The starting design is a nanobody that sits against the strands and adjoining loops of the usher protein from Haemophilus influenzae. The structures and binding outcomes here are computational predictions, not measurements, so experiments might show something different.

Target sequence, possibly a single domain: MIDFETKRNRLVLFNLTRTNGELLPMASEAYDEQGQFVGYVVQNGVLFAGGLQQPKGTIKVSWGNGEQNQCHFDYSVNLDNATQMQQYEKVCQ

Starting nanobody: QLQLVESGGGLVQAGGSMRLSCAASRNIDGFFMGWHRQAPGKQRELVAKISDVGTYYADSVKGRFTISRDNTKNTVYLQMNSLKVEDTAVYYCAAVEFLDFRKYWGQGTQVTVSS

Computed backbone of the complex, before any changes:
Amino acid sequence: MIDFETKRNRLVLFNLTRTNGELLPMASEAYDEQGQFVGYVVQNGVLFAGGLQQPKGTIKVSWGNGEQNQCHFDYSVNLDNATQMQQYEKVCQ
Amino acid sequence: QLQLVESGGGLVQAGGSMRLSCAASRNIDGFFMGWHRQAPGKQRELVAKISDVGTYYADSVKGRFTISRDNTKNTVYLQMNSLKVEDTAVYYCAAVEFLDFRKYWGQGTQVTVSS
Repeated sequence: MIDFETKRNRLVLFNLTRTNGELLPMASEAYDEQGQFVGYVVQNGVLFAGGLQQPKGTIKVSWGNGEQNQCHFDYSVNLDNATQMQQYEKVCQ
Repeated sequence: QLQLVESGGGLVQAGGSMRLSCAASRNIDGFFMGWHRQAPGKQRELVAKISDVGTYYADSVKGRFTISRDNTKNTVYLQMNSLKVEDTAVYYCAAVEFLDFRKYWGQGTQVTVSS
């Protein structure tokens, strides 16, 4: 059983923008470099990333099929003892 | 845990209609629900998603398919109209629970569209 407090402490927010100025669609899915699901996009292009297993890497965000319906960004976060919700601005390209 | 069971697949003629159902083992309020499909020899692709704030459709099915849900029955539907031979695939239901960050899959239902 996953501890509710542990799950909350690992939530990272990414405020995503695309290079073309469009917001990412809601319910876009995010995956790590191993193809593991790590989160989803909510309102205003904000990615809720609660499944990160590595403190740094690349996240791929997908809202459809094919490369035209995805983008990626690099990240570096603290997963060990975060006492506040981390929030970052990223360009997803 | 969430279990998803698809039903409603089968054989249908091109131009026809079919409705798929995805029964969930518990309440699906607060889930992002979706349909994917996998044709023989191809990668699984997203067909449609539904959440509290809207729907998404793949370009290949826009205007022909409609996703909906009934939270009182814990069921998600895919209404498929104007079916084409290229819609032939195994259709899978998927769910993502808000703040749980897990993705659940059903075992799939076969849809075969004959010319």

Numbering is sequential along each chain, with no antibody scheme. From CDR3, V96, F98 and F101 cover a largely aromatic target surface around F37, Y40 and F48, while K103 meets target E29 and Y31. F32 in CDR1 rests against target A27 and Y40. In CDR2, K49 reaches target A27 and E29, and Y56 lies along the target's W63–N65 loop, which the framework also touches.

## Mutant 1: V96P/F98L

With V96P/F98L in CDR3, the modelled interaction gets stronger, and this mutant becomes the parent sequence. P96 keeps valine's contact with target F37 but leaves Y40, while L98 stays on target Y40 and gives up F48. Elsewhere, binder Y56 gains a hydrogen bond to the target's N65 backbone, and binder K103 reaches target F37. Proline may stiffen the loop favorably, but the two replacements cannot be credited separately.

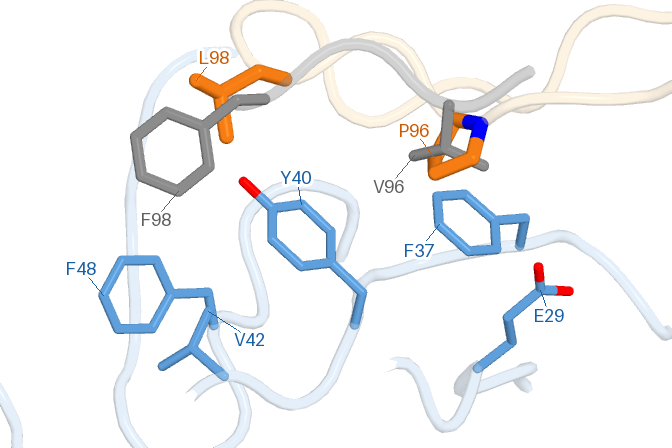
V96P/F98L near target F37, Y40 and F48, with old side chains gray, new ones orange and target residues blue. Each close-up shows one of several predicted models, with close polar atoms joined by dashes; the text counts only contacts that most of the models share.

## Mutant 2: K49W/Y56S

The CDR2 pair K49W/Y56S ranks far worse than the parent sequence. Before the change, K49 hydrogen-bonds to the target's A27 backbone and Y56 engages target G64 and N65. The mutant cannot be placed reliably on the target. Tryptophan's bulk, serine's short reach or both could be responsible.

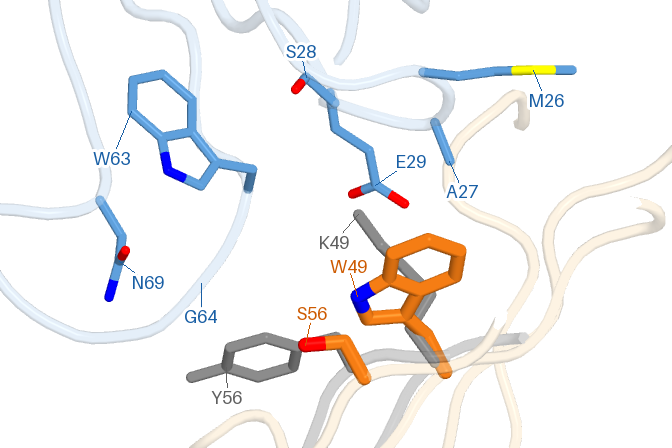
K49W/Y56S overlaid on the parent's pose, beside target A27, E29, W63 and G64.

## Mutant 3: F32L

When F32L is made in CDR1, predicted affinity rises, and the replacement is kept. Leucine holds the ring's contacts with target A27 and Y40, dropping M26. Binder K49 now forms a salt bridge with target E29, and binder P96 returns to target Y40, although binder F101 leaves target Y40 and F48. A smaller hydrophobic side chain may let its neighbors settle more comfortably.

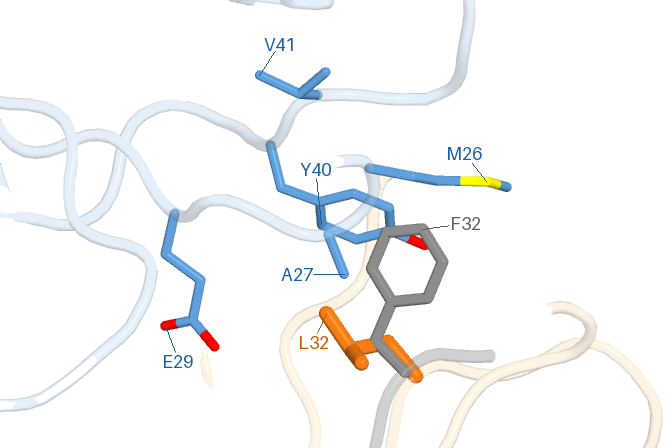
F32L among target M26, A27 and Y40.

## Mutant 4: K103A

K103A in CDR3 makes the modelled interaction much weaker. The lysine forms a salt bridge with target E29, hydrogen-bonds to Y31 and lies against F37, suiting a site that is both acidic and aromatic. Alanine has neither the charge nor the length, which probably explains why no dependable binding mode emerges.

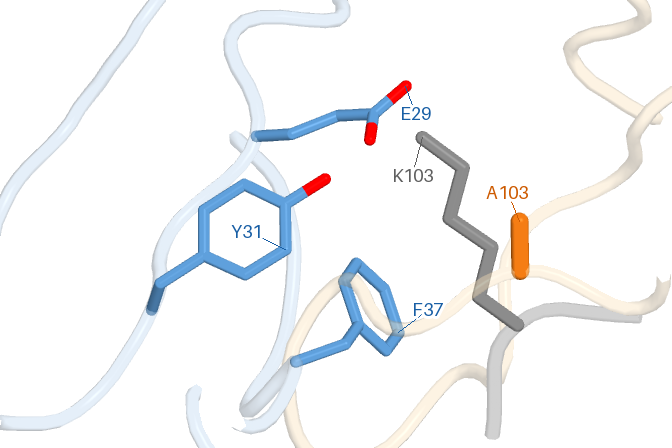
K103A superimposed on the parent's pose, with target E29, Y31 and F37.

## Mutant 5: F101N

F101N, also in CDR3, ranks worse and is not kept. Phenylalanine lies against target L11, G39, A49 and G50. Asparagine instead sits at target G50 and G51 and hydrogen-bonds to their backbone. Those polar bonds apparently do not repay the loss of the ring's broader packing.

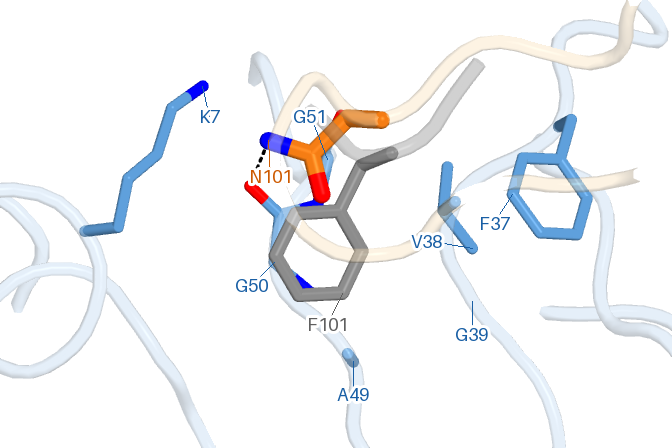
F101N beside target G39, A49, G50 and G51.

## Mutant 6: F101L

With F101L, predicted affinity falls steeply. The ring's contacts around target L11, G39 and G50 give way to an uncertain placement. Leucine is hydrophobic yet fares worse than asparagine, so greasiness alone seems not to be enough. Glycines leave their backbone exposed, and a branched side chain may neither lie flat on it like a ring nor bond to it like an amide.

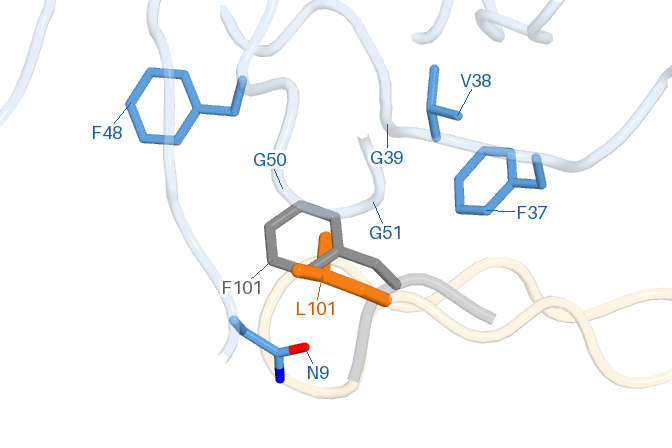
F101L with target G39, F48, G50 and G51.

## Mutant 7: F101E

The F101E mutant ranks far worse than the parent sequence. It has no trustworthy pose from which to read new contacts. Glutamate would bring a charge to the uncharged patch around target G39 and G50 and, unlike asparagine, cannot donate hydrogen bonds to backbone carbonyls.

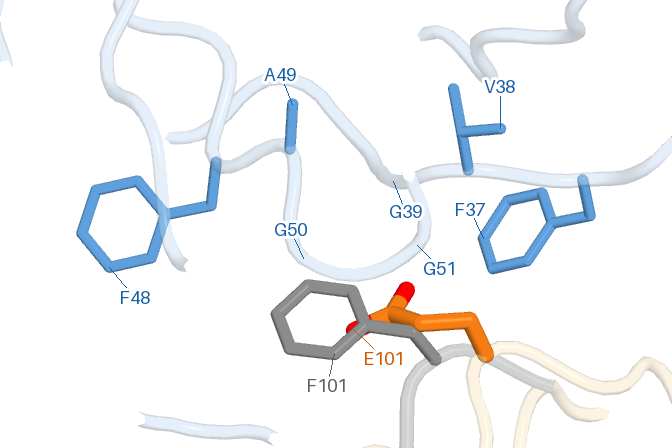
F101E near target G39, A49 and G50.

## Mutant 8: Y56L

With Y56L in CDR2, the modelled interaction gets far weaker. Tyrosine rests on target G64, whereas leucine only grazes target M26, A27 and W63. CDR3 contacts change too, with L98 losing target G39 and K103 losing target F37. The ring may therefore help set the angle of the whole nanobody.

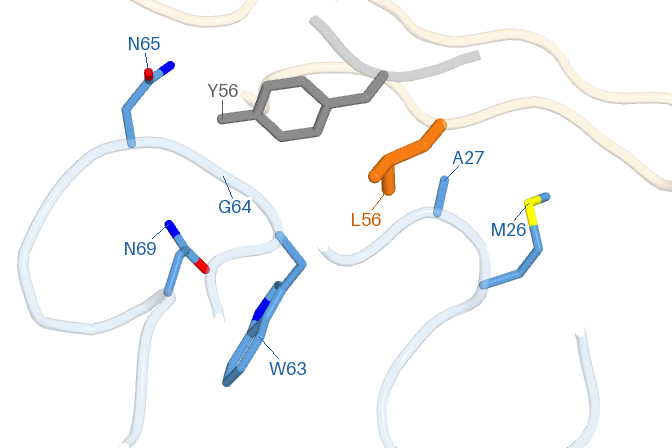
Y56L alongside target M26, A27, W63 and G64.

## Mutant 9: L32R

L32R in CDR1 brings a large fall in predicted affinity. Leucine fits against target A27 and Y40, but with arginine the complex is poorly defined. This nonpolar spot accepts both phenylalanine and leucine, so a long, charged side chain is probably hard to bury here.

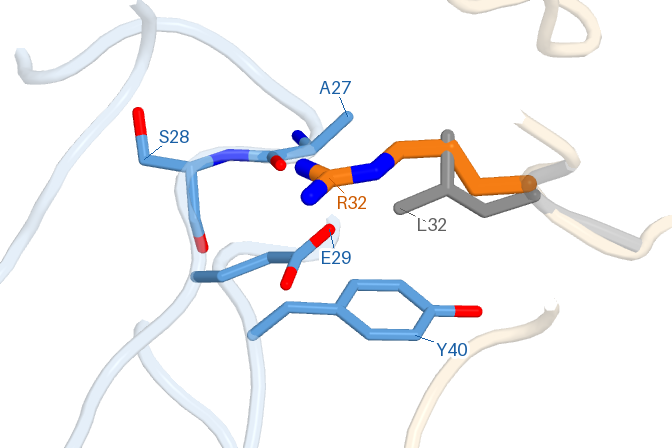
L32R laid onto the parent's pose, near target A27, E29 and Y40.

## Mutant 10: K49N

K49N in CDR2 ranks far worse. Lysine links the target's A27 backbone and E29 carboxylate, and the mutant finds no convincing way to dock. Asparagine can hydrogen-bond, but it is short and neutral, suggesting that this position needs reach, positive charge or both.

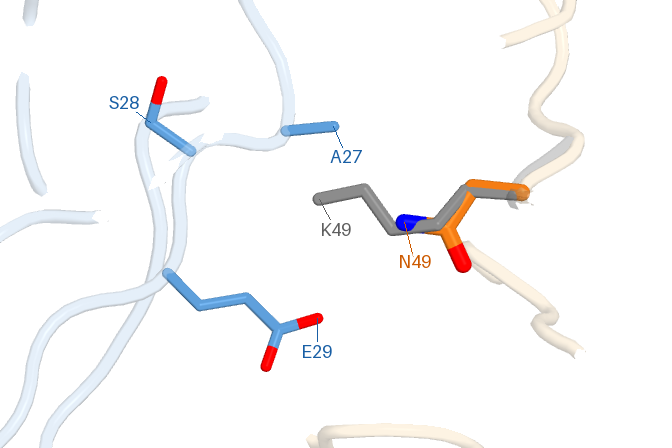
K49N overlaid on the parent's pose, with target A27, S28 and E29.

## Mutant 11: Y56S

On its own, Y56S makes the modelled interaction much weaker. The ring that covers target G64 is gone, and the nanobody's position becomes uncertain. Since neither serine's hydroxyl nor leucine's hydrophobic bulk stands in for tyrosine, its long, flat shape is probably what counts.

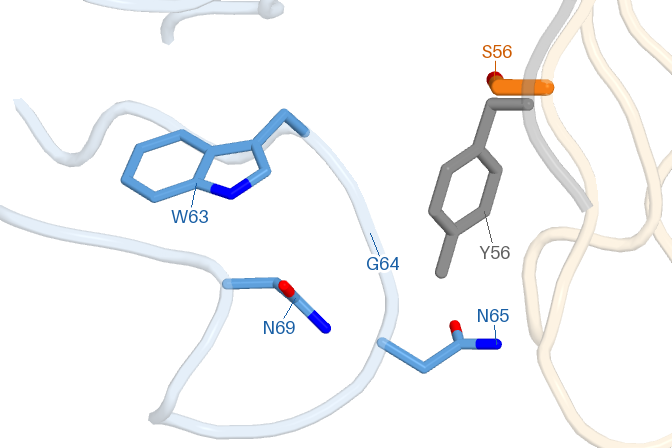
Y56S beside target W63, G64 and N65.

## Mutant 12: S51F/V53Y

S51F/V53Y in CDR2 ranks better and becomes the new parent sequence. S51 has no consistent partner, but F51 settles against target M26 and A27. Position 53 goes the other way, as tyrosine loses valine's contact with target M26. Binder Y56 also picks up target W63, while binder R102 comes near the like-charged target R8. New nonpolar packing by F51 is a plausible explanation, though no mutant isolates it.

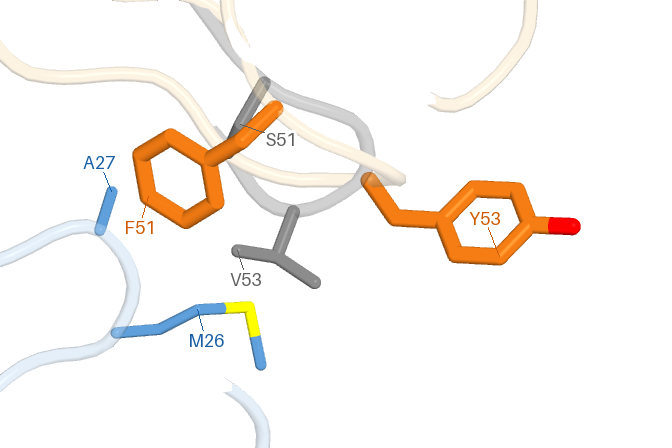
S51F/V53Y next to target M26 and A27.

## Mutant 13: Y56M/F101T

Combining Y56M/F101T, in CDR2 and CDR3, makes predicted affinity fall sharply. In the parent sequence, Y56 covers target W63 and G64, and F101 spans target N9, L11, G39, A49 and G50. Without these rings, no reliable complex emerges. That agrees with earlier replacements at both positions, but the loss cannot be apportioned between them.

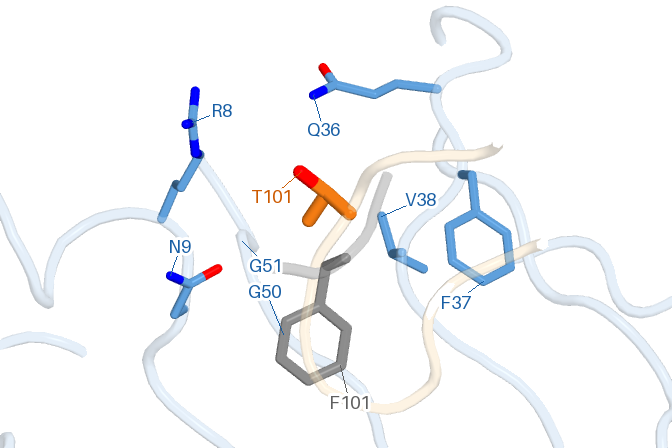
F101T superimposed on the parent's pose, near target N9, G50 and G51.

## Mutant 14: K103H

K103H ranks far worse than the parent sequence. Lysine's contacts with target E29, Y31 and F37 give way to an unresolved placement. Histidine is shorter and mostly uncharged at neutral pH, so this result, like alanine's, points to a need for a positive charge on a long chain.

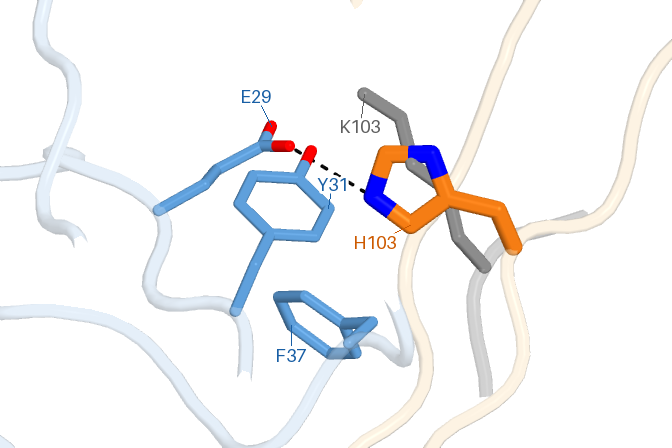
K103H facing target E29, Y31 and F37.

## Mutant 15: E97S

E97S in CDR3 makes the modelled interaction stronger and is carried forward. Glutamate and serine both merely brush target F37, so direct contacts do not explain the gain. Elsewhere, binder F101 reaches target G51 and binder R102 is no longer near target R8, while binder Y56 loses target W63. The loop may be adjusting in a way that eases repulsion.

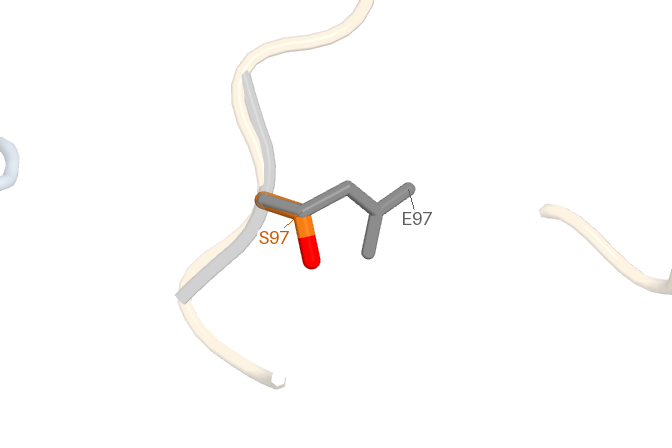
E97S, with no target residue close enough to be drawn.

## Mutant 16: Y53R

Y53R in CDR2 leaves predicted affinity essentially unchanged, and the parent sequence keeps its tyrosine. Y53 has no lasting contact with the target, and arginine only skims target M26 and Q43. The position appears peripheral enough to tolerate either.

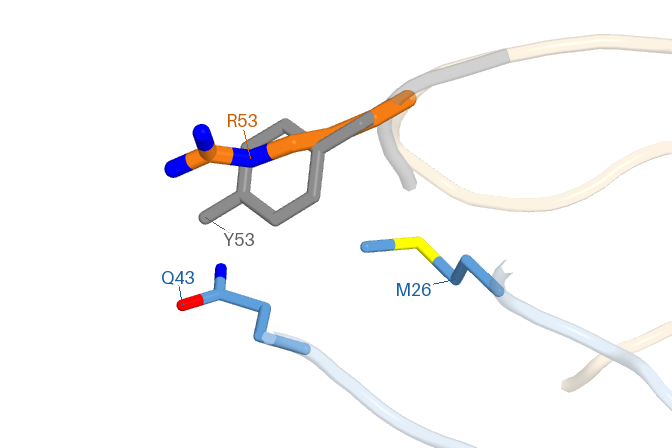
Y53R near target M26 and Q43.

## The resulting design and the target's preferences

The best design overall is mutant 15, carrying F32L/S51F/V53Y/V96P/E97S/F98L. It ranks far better than the start, and its interface is predicted with confidence.

Final nanobody: QLQLVESGGGLVQAGGSMRLSCAASRNIDGFLMGWHRQAPGKQRELVAKIFDYGTYYADSVKGRFTISRDNTKNTVYLQMNSLKVEDTAVYYCAAPSLLDFRKYWGQGTQVTVSS

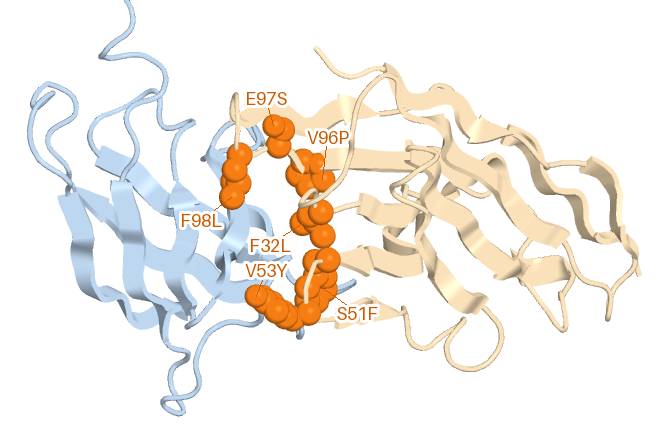
The whole final complex, with the target pale blue, the binder pale orange and side chains that differ from the start as orange spheres.

The predictions favor lysines at binder positions 49 and 103, both paired with target E29, and aromatic rings against the target's glycines: tyrosine at 56 over G64, and phenylalanine at 101 over G39, G50 and G51. Around these, they favor nonpolar packing, with leucine at 32 against target A27 and Y40. Binder F51 on target M26 and A27, and binder P96 and L98 across target F37, Y40 and F48, fit that pattern, although their support comes from paired replacements. At the margins, serine is preferred to glutamate at 97, and 53 takes tyrosine or arginine about equally well.

The predictions argue against shorter, neutral replacements for either lysine, against arginine at 32 or glutamate at 101, and against giving up the ring at 56 or 101, even for a hydrophobic side chain such as leucine.